Mutating a nanobody against a tetratricopeptide repeat protein

The target is a tetratricopeptide repeat protein from Candidatus Microthrix sp., or possibly one domain of it.

Target sequence: TPDAVRAHSVSLNKIGDVYRAQGDWTQAEAAYQSSLNIRERLAEQLGTPEALRDHSISLNKLSELQDLVEPGS

Starting nanobody, numbered sequentially along the chain: EVQLVESGGGLVQAGGSLRLSCAASGFSIIRSFPTWYRQAPGKEREWVAAIDIVGTTYYADSVKGRFTISRDNSKNTVYLQMNSLKPEDTAVYYCNVDDLGYGDYPPEYWGQGTQVTVSS

All structures and changes in binding described here are computed predictions, not laboratory measurements.

(1) The first mutant changes Y to H at position 58, in the binder's CDR2, and predicted affinity is about the same. Either ring rests against target L52, which suggests that histidine can stand in for tyrosine, although a backbone hydrogen bond from binder I53 to target S56 is lost. The starting design remains the baseline.

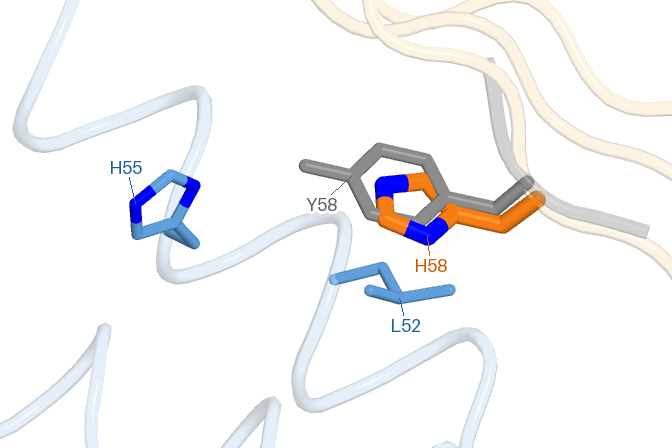
Y to H at position 58 beside target L52 and H55, with the old side chain gray, the new one orange and the target's residues blue. The close-ups each come from a single predicted structure, whose polar contacts are dashed; a bond that most other predictions lack is treated as absent in the text.

(2) Changing G to R at position 101, in CDR3, is predicted to strengthen binding. Like glycine, arginine only grazes target N60 and E64, so the contacts do not explain the gain. A positive charge near the acidic E64 may help at a distance. This mutant becomes the baseline.

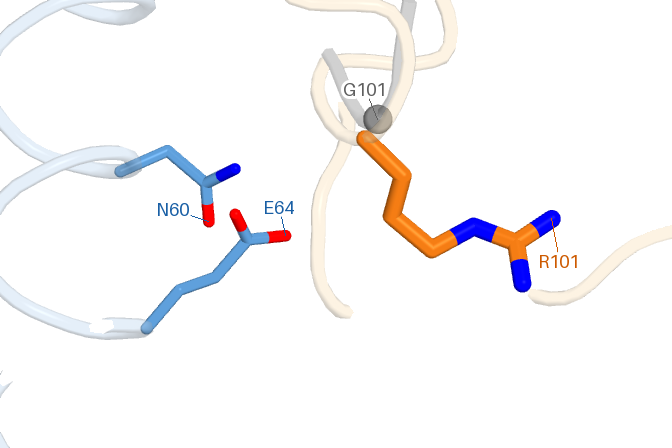
G to R at position 101, with target N60 and E64.

(3) With L to R at position 100, in CDR3, predicted affinity is far lower. Leucine lies against target S56, I57 and N60 and makes a backbone hydrogen bond to N60, whereas the mutant cannot be placed reliably on the target. A long, charged side chain probably fits poorly on this uncharged patch of helix. Leucine is kept.

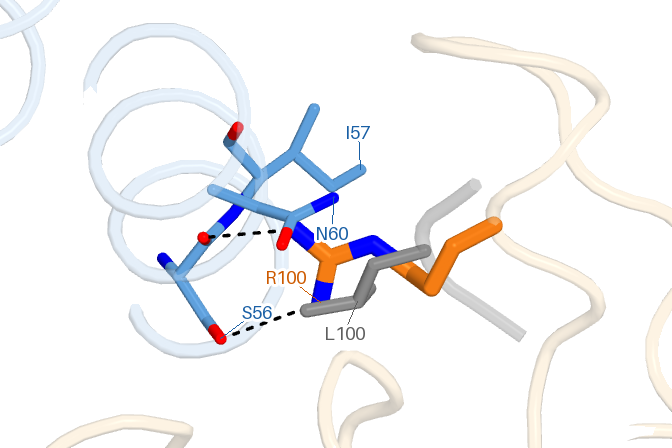
L to R at position 100, with target S56, I57 and N60.

(4) A mutant combining V to F at position 54, D to A at position 98 and P to V at position 106 is favored by the calculation. In CDR2, F54 keeps valine's contact with target L59, while in CDR3, V106 gains one with target I57. Binder A98 still touches target R53 but gives up the salt bridge, which binder E108 now supplies. The backbone hydrogen bond from binder I53 to target S56 disappears. Added nonpolar contact and the new charge pairing may both contribute, but no single mutation can be credited. All three enter the baseline.

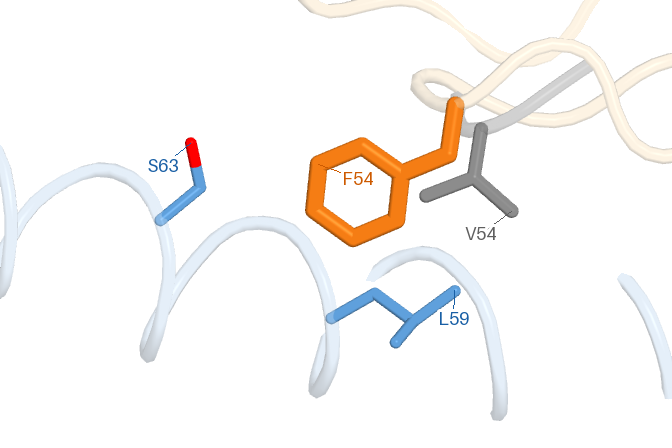
V to F at position 54, with target L59 and S63.

(5) Pairing R to N at position 31, in CDR1, with I to Y at position 53, in CDR2, is predicted to weaken binding. Arginine hydrogen-bonds to target N60 and S63, lies against E64 and forms a salt bridge with D67; the short, neutral asparagine holds no steady contact. Isoleucine sits against target L59 and N60, whereas tyrosine only brushes S56 and N60. Binder F33 and L100 also lose contact with target S56, and new contacts with target P49 and R53 apparently do not compensate. Either mutation could be responsible, and neither is kept.

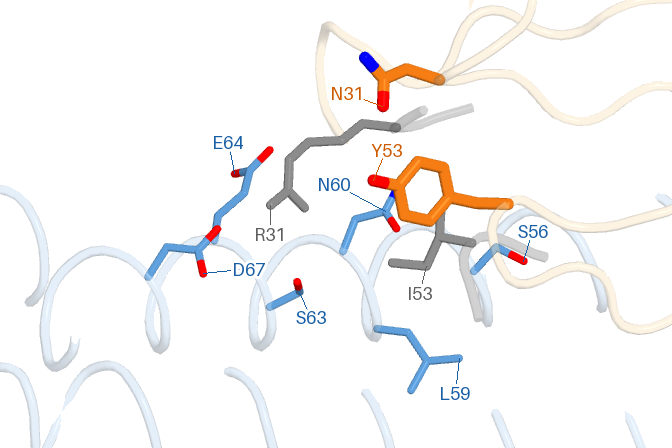
R to N at position 31 and I to Y at position 53, with target S56, L59, N60, S63, E64 and D67.

(6) The mutation F to I at position 33, in CDR1, is strongly disfavored by the calculation. The phenyl ring spans target L52, R53 and S56, and with isoleucine no reliable binding arrangement emerges. Both side chains are hydrophobic, so the ring's size and flat shape probably matter. The baseline stands.

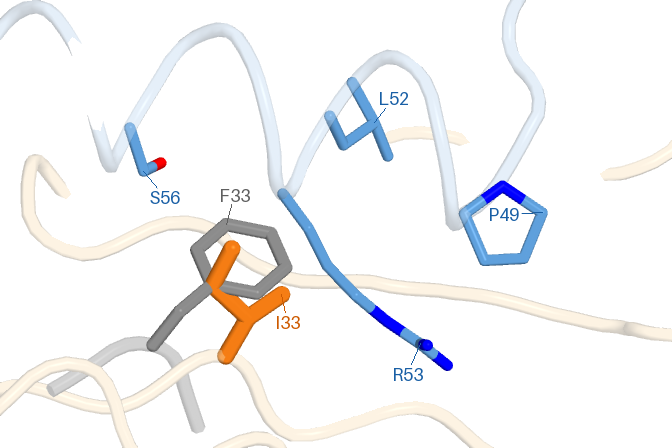
F to I at position 33, with target P49, L52, R53 and S56.

(7) Predicted affinity changes little with Y to K at position 105, in CDR3. Neither residue touches the target steadily, which may be why the added charge is tolerated. Binder V106 picks up a contact with target R53, but the mutation is not carried forward.

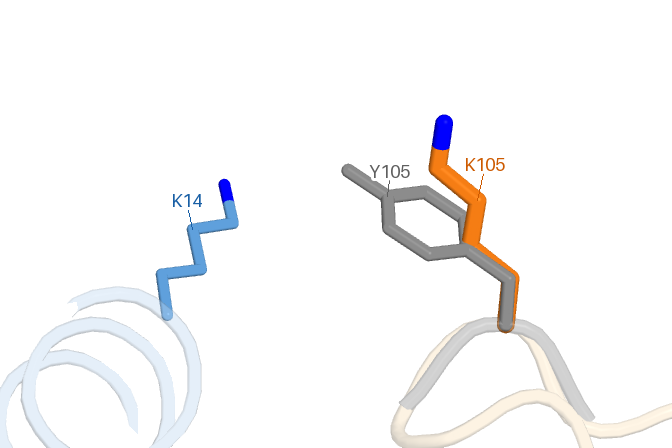
Y to K at position 105, with target K14.

(8) Together, G to S at position 103 and E to S at position 108, both in CDR3, are predicted to weaken binding greatly. Binder G103 skims target I57 and K61, and serine adds only a faint contact with target D17. Binder S108 loses the salt bridge to target R53. That loss is a plausible cause, but the loop may also need glycine's flexibility, and this mutant cannot separate the two. Both mutations are dropped.

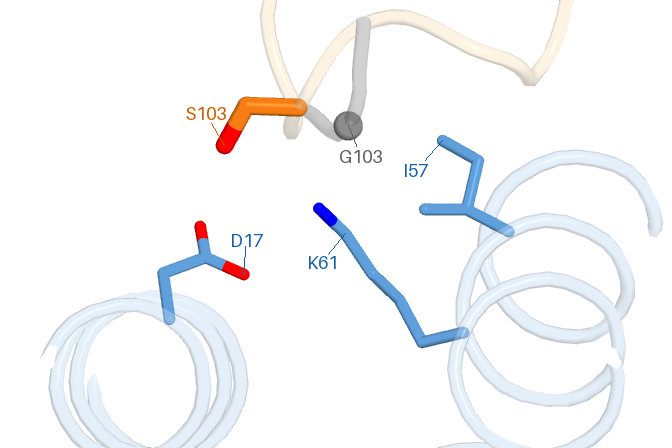
G to S at position 103, with target D17, I57 and K61.

(9) When R to N at position 31 accompanies E to D at position 108, predicted affinity is far lower. Aspartate preserves the salt bridge to target R53, but asparagine reduces arginine's network to a slight touch on target N60. Binder F33 loses target S56, binder I53 loses target L59, and binder L100 loses its backbone hydrogen bond. The pair seems to loosen the hold along this helix, and the baseline is retained.

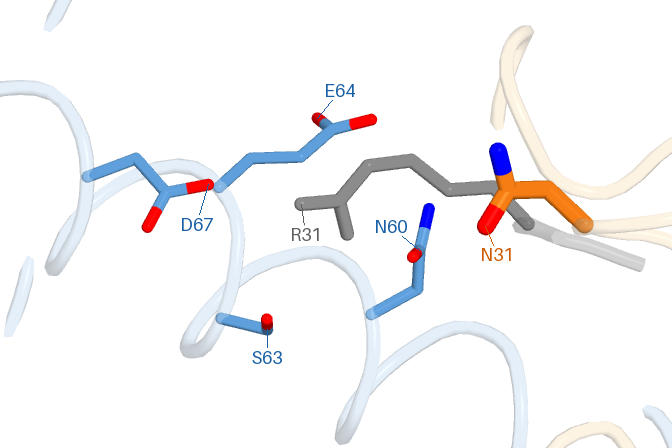
R to N at position 31, with target N60, S63, E64 and D67.

(10) The calculation is roughly indifferent to Y to W at position 105 combined with V to S at position 106. Tryptophan, like tyrosine, finds no lasting partner, and serine scarcely reaches target I57. Valine's contact there therefore appears dispensable, at least in this combination. The baseline is unchanged.

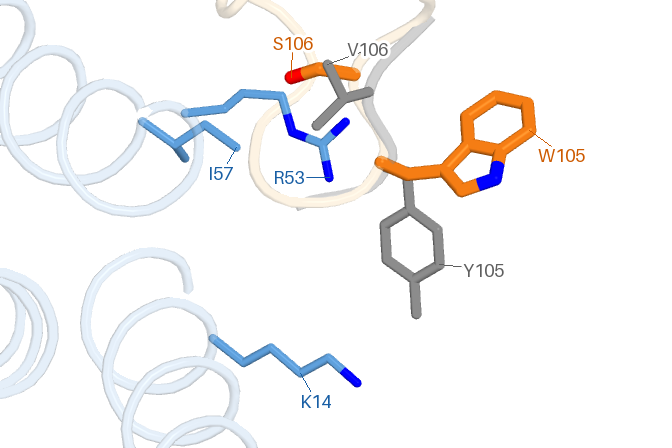
V to S at position 106 and Y to W at position 105, with target K14, R53 and I57.

(11) A mutant with D to Y at position 52, F to V at position 54 and R to Q at position 101 has lower predicted affinity. In CDR2, aspartate hardly meets the target, while tyrosine lies against target L52, H55 and L59 and hydrogen-bonds to H55. However, binder positions 53 and 54 both lose target L59, and binder R31 no longer nestles against target N60 and E64. Binder Q101 stays as peripheral as arginine but lacks its charge. The losses appear to outweigh the new contacts, and none of the three mutations is kept.

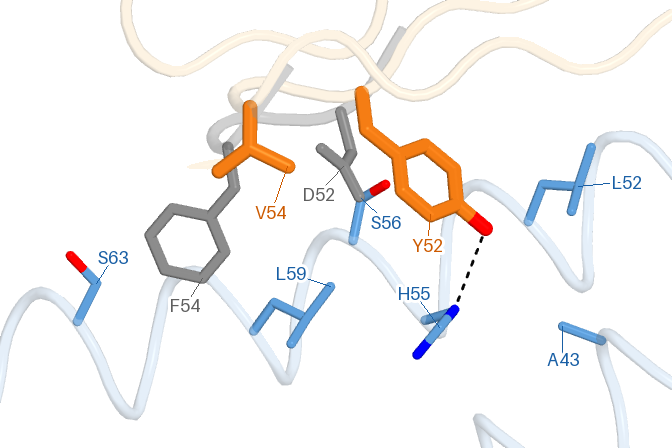
D to Y at position 52 and F to V at position 54, with target residues including L52, H55, S56 and L59.

(12) Changing Y to G at position 58 is predicted to weaken binding. Without a side chain, this position hardly reaches target L52, and binder V106 also slips off target I57. Since histidine is tolerated in mutant 1, the likely need is for enough bulk to cover the target's leucine. Tyrosine stays.

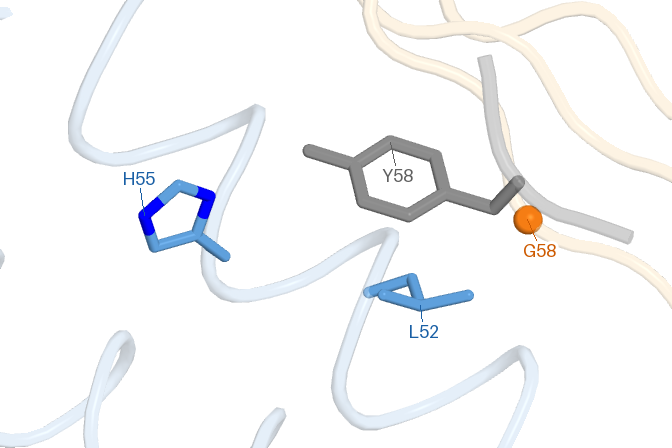
Y to G at position 58, with target L52 and H55.

(13) With Y to F at position 105, predicted affinity is essentially unchanged. The ring has no stable target contact with or without its hydroxyl, consistent with the tolerance of lysine and tryptophan here. The baseline keeps tyrosine.

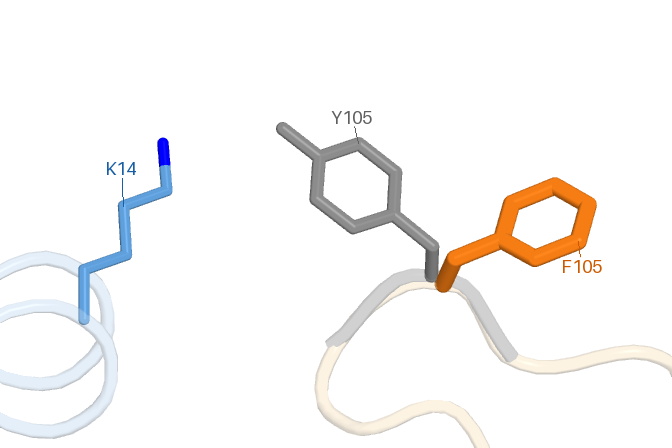
Y to F at position 105, with target K14.

(14) On its own, E to D at position 108 is disfavored by the calculation. The salt bridge to target R53 persists and binder D52 gains contact with target L59, so the contacts offer no clear explanation. The shorter side chain may reach the arginine with poorer geometry. Glutamate is retained.

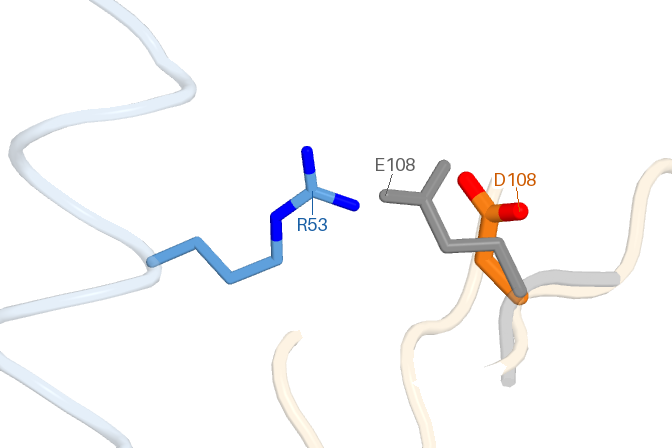
E to D at position 108, with target R53.

(15) Combining F to L at position 54 with P to V at position 107 gives higher predicted affinity. Leucine maintains the nonpolar contact with target L59, and neither residue at position 107, in CDR3, engages the target steadily. The neighboring V106 shifts from target I57 to target R53. A better fit for leucine or the release of proline's backbone constraint could account for the gain. Both mutations join the baseline.

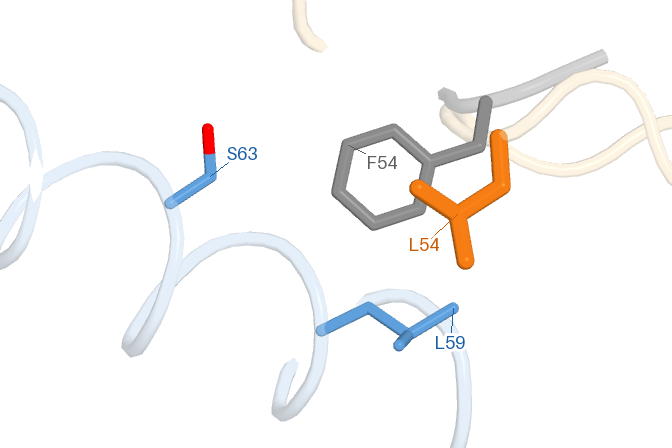
F to L at position 54, with target L59 and S63.

(16) The mutation D to N at position 104, in CDR3, is predicted to weaken binding sharply. Aspartate contacts target V10, hydrogen-bonds to N13 and forms a salt bridge with R39, whereas asparagine merely brushes target N13, K14 and D17. The two side chains are similar in size, so the negative charge probably anchors the loop, despite the like charge of target D54 nearby. Aspartate stays.

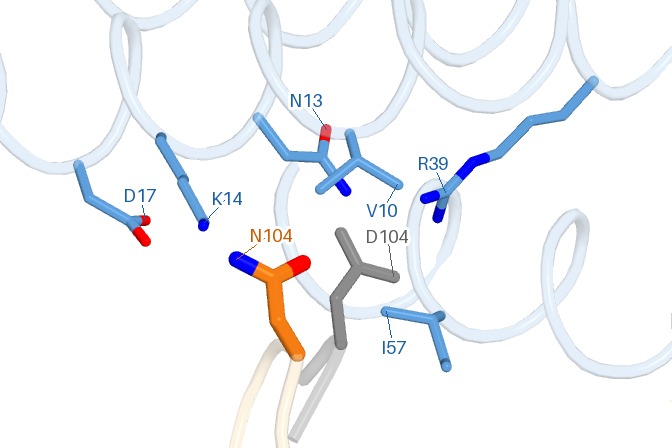
D to N at position 104, with target V10, N13, K14, D17, R39 and I57.

(17) Made alone, R to N at position 31 lowers predicted affinity. Asparagine keeps a hydrogen bond to target N60 but loses target S63, E64 and D67. Arginine's reach and charge thus seem important, and their loss probably contributes to the outcomes of mutants 5 and 9. The mutation is not adopted.

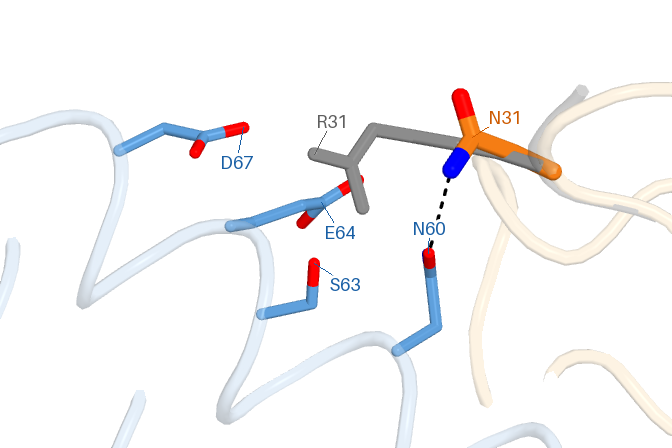
R to N at position 31, with target N60, S63, E64 and D67.

The best design overall is mutant 15, with a confidently modelled interface and far higher predicted affinity than the starting nanobody. It carries V to L at position 54, D to A at position 98, G to R at position 101, and P to V at positions 106 and 107.

Final sequence: EVQLVESGGGLVQAGGSLRLSCAASGFSIIRSFPTWYRQAPGKEREWVAAIDILGTTYYADSVKGRFTISRDNSKNTVYLQMNSLKPEDTAVYYCNVADLRYGDYVVEYWGQGTQVTVSS

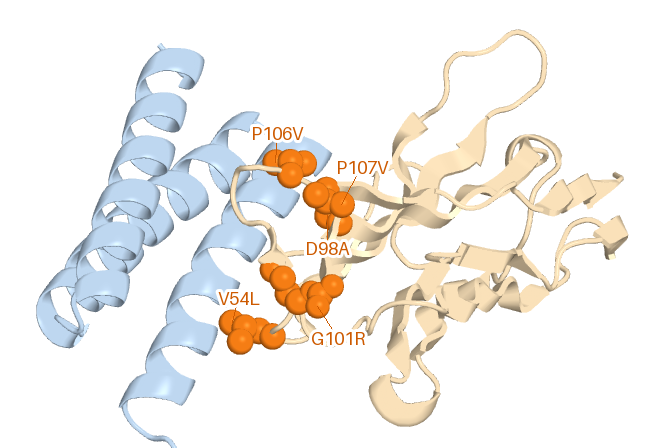
The whole final complex, with the target pale blue, the binder pale orange and the side chains that differ from the start as orange spheres.

The predictions favor a binder that covers the target's helical surface from P49 to N60 with nonpolar and aromatic side chains. On the binder, this means an aromatic ring at position 33, leucine at 100, a ring such as tyrosine or histidine at 58, and hydrophobic residues at 53 and 54 against target L59. The binder's framework residues Y37 and W47 cover target P49, although no mutant tests them.

Around this core, the calculation favors complementary charges: binder R31 for target D67 and its polar neighbors, binder D104 for target R39, and, alongside A98, a full-length glutamate at binder position 108 for target R53. Arginine is also preferred to glycine at position 101, while position 105 accepts varied side chains. The changes to avoid, by these predictions, are arginine at position 100, removing the ring at 33 or 58, neutralizing 104, and shortening the charged side chains at 31 and 108.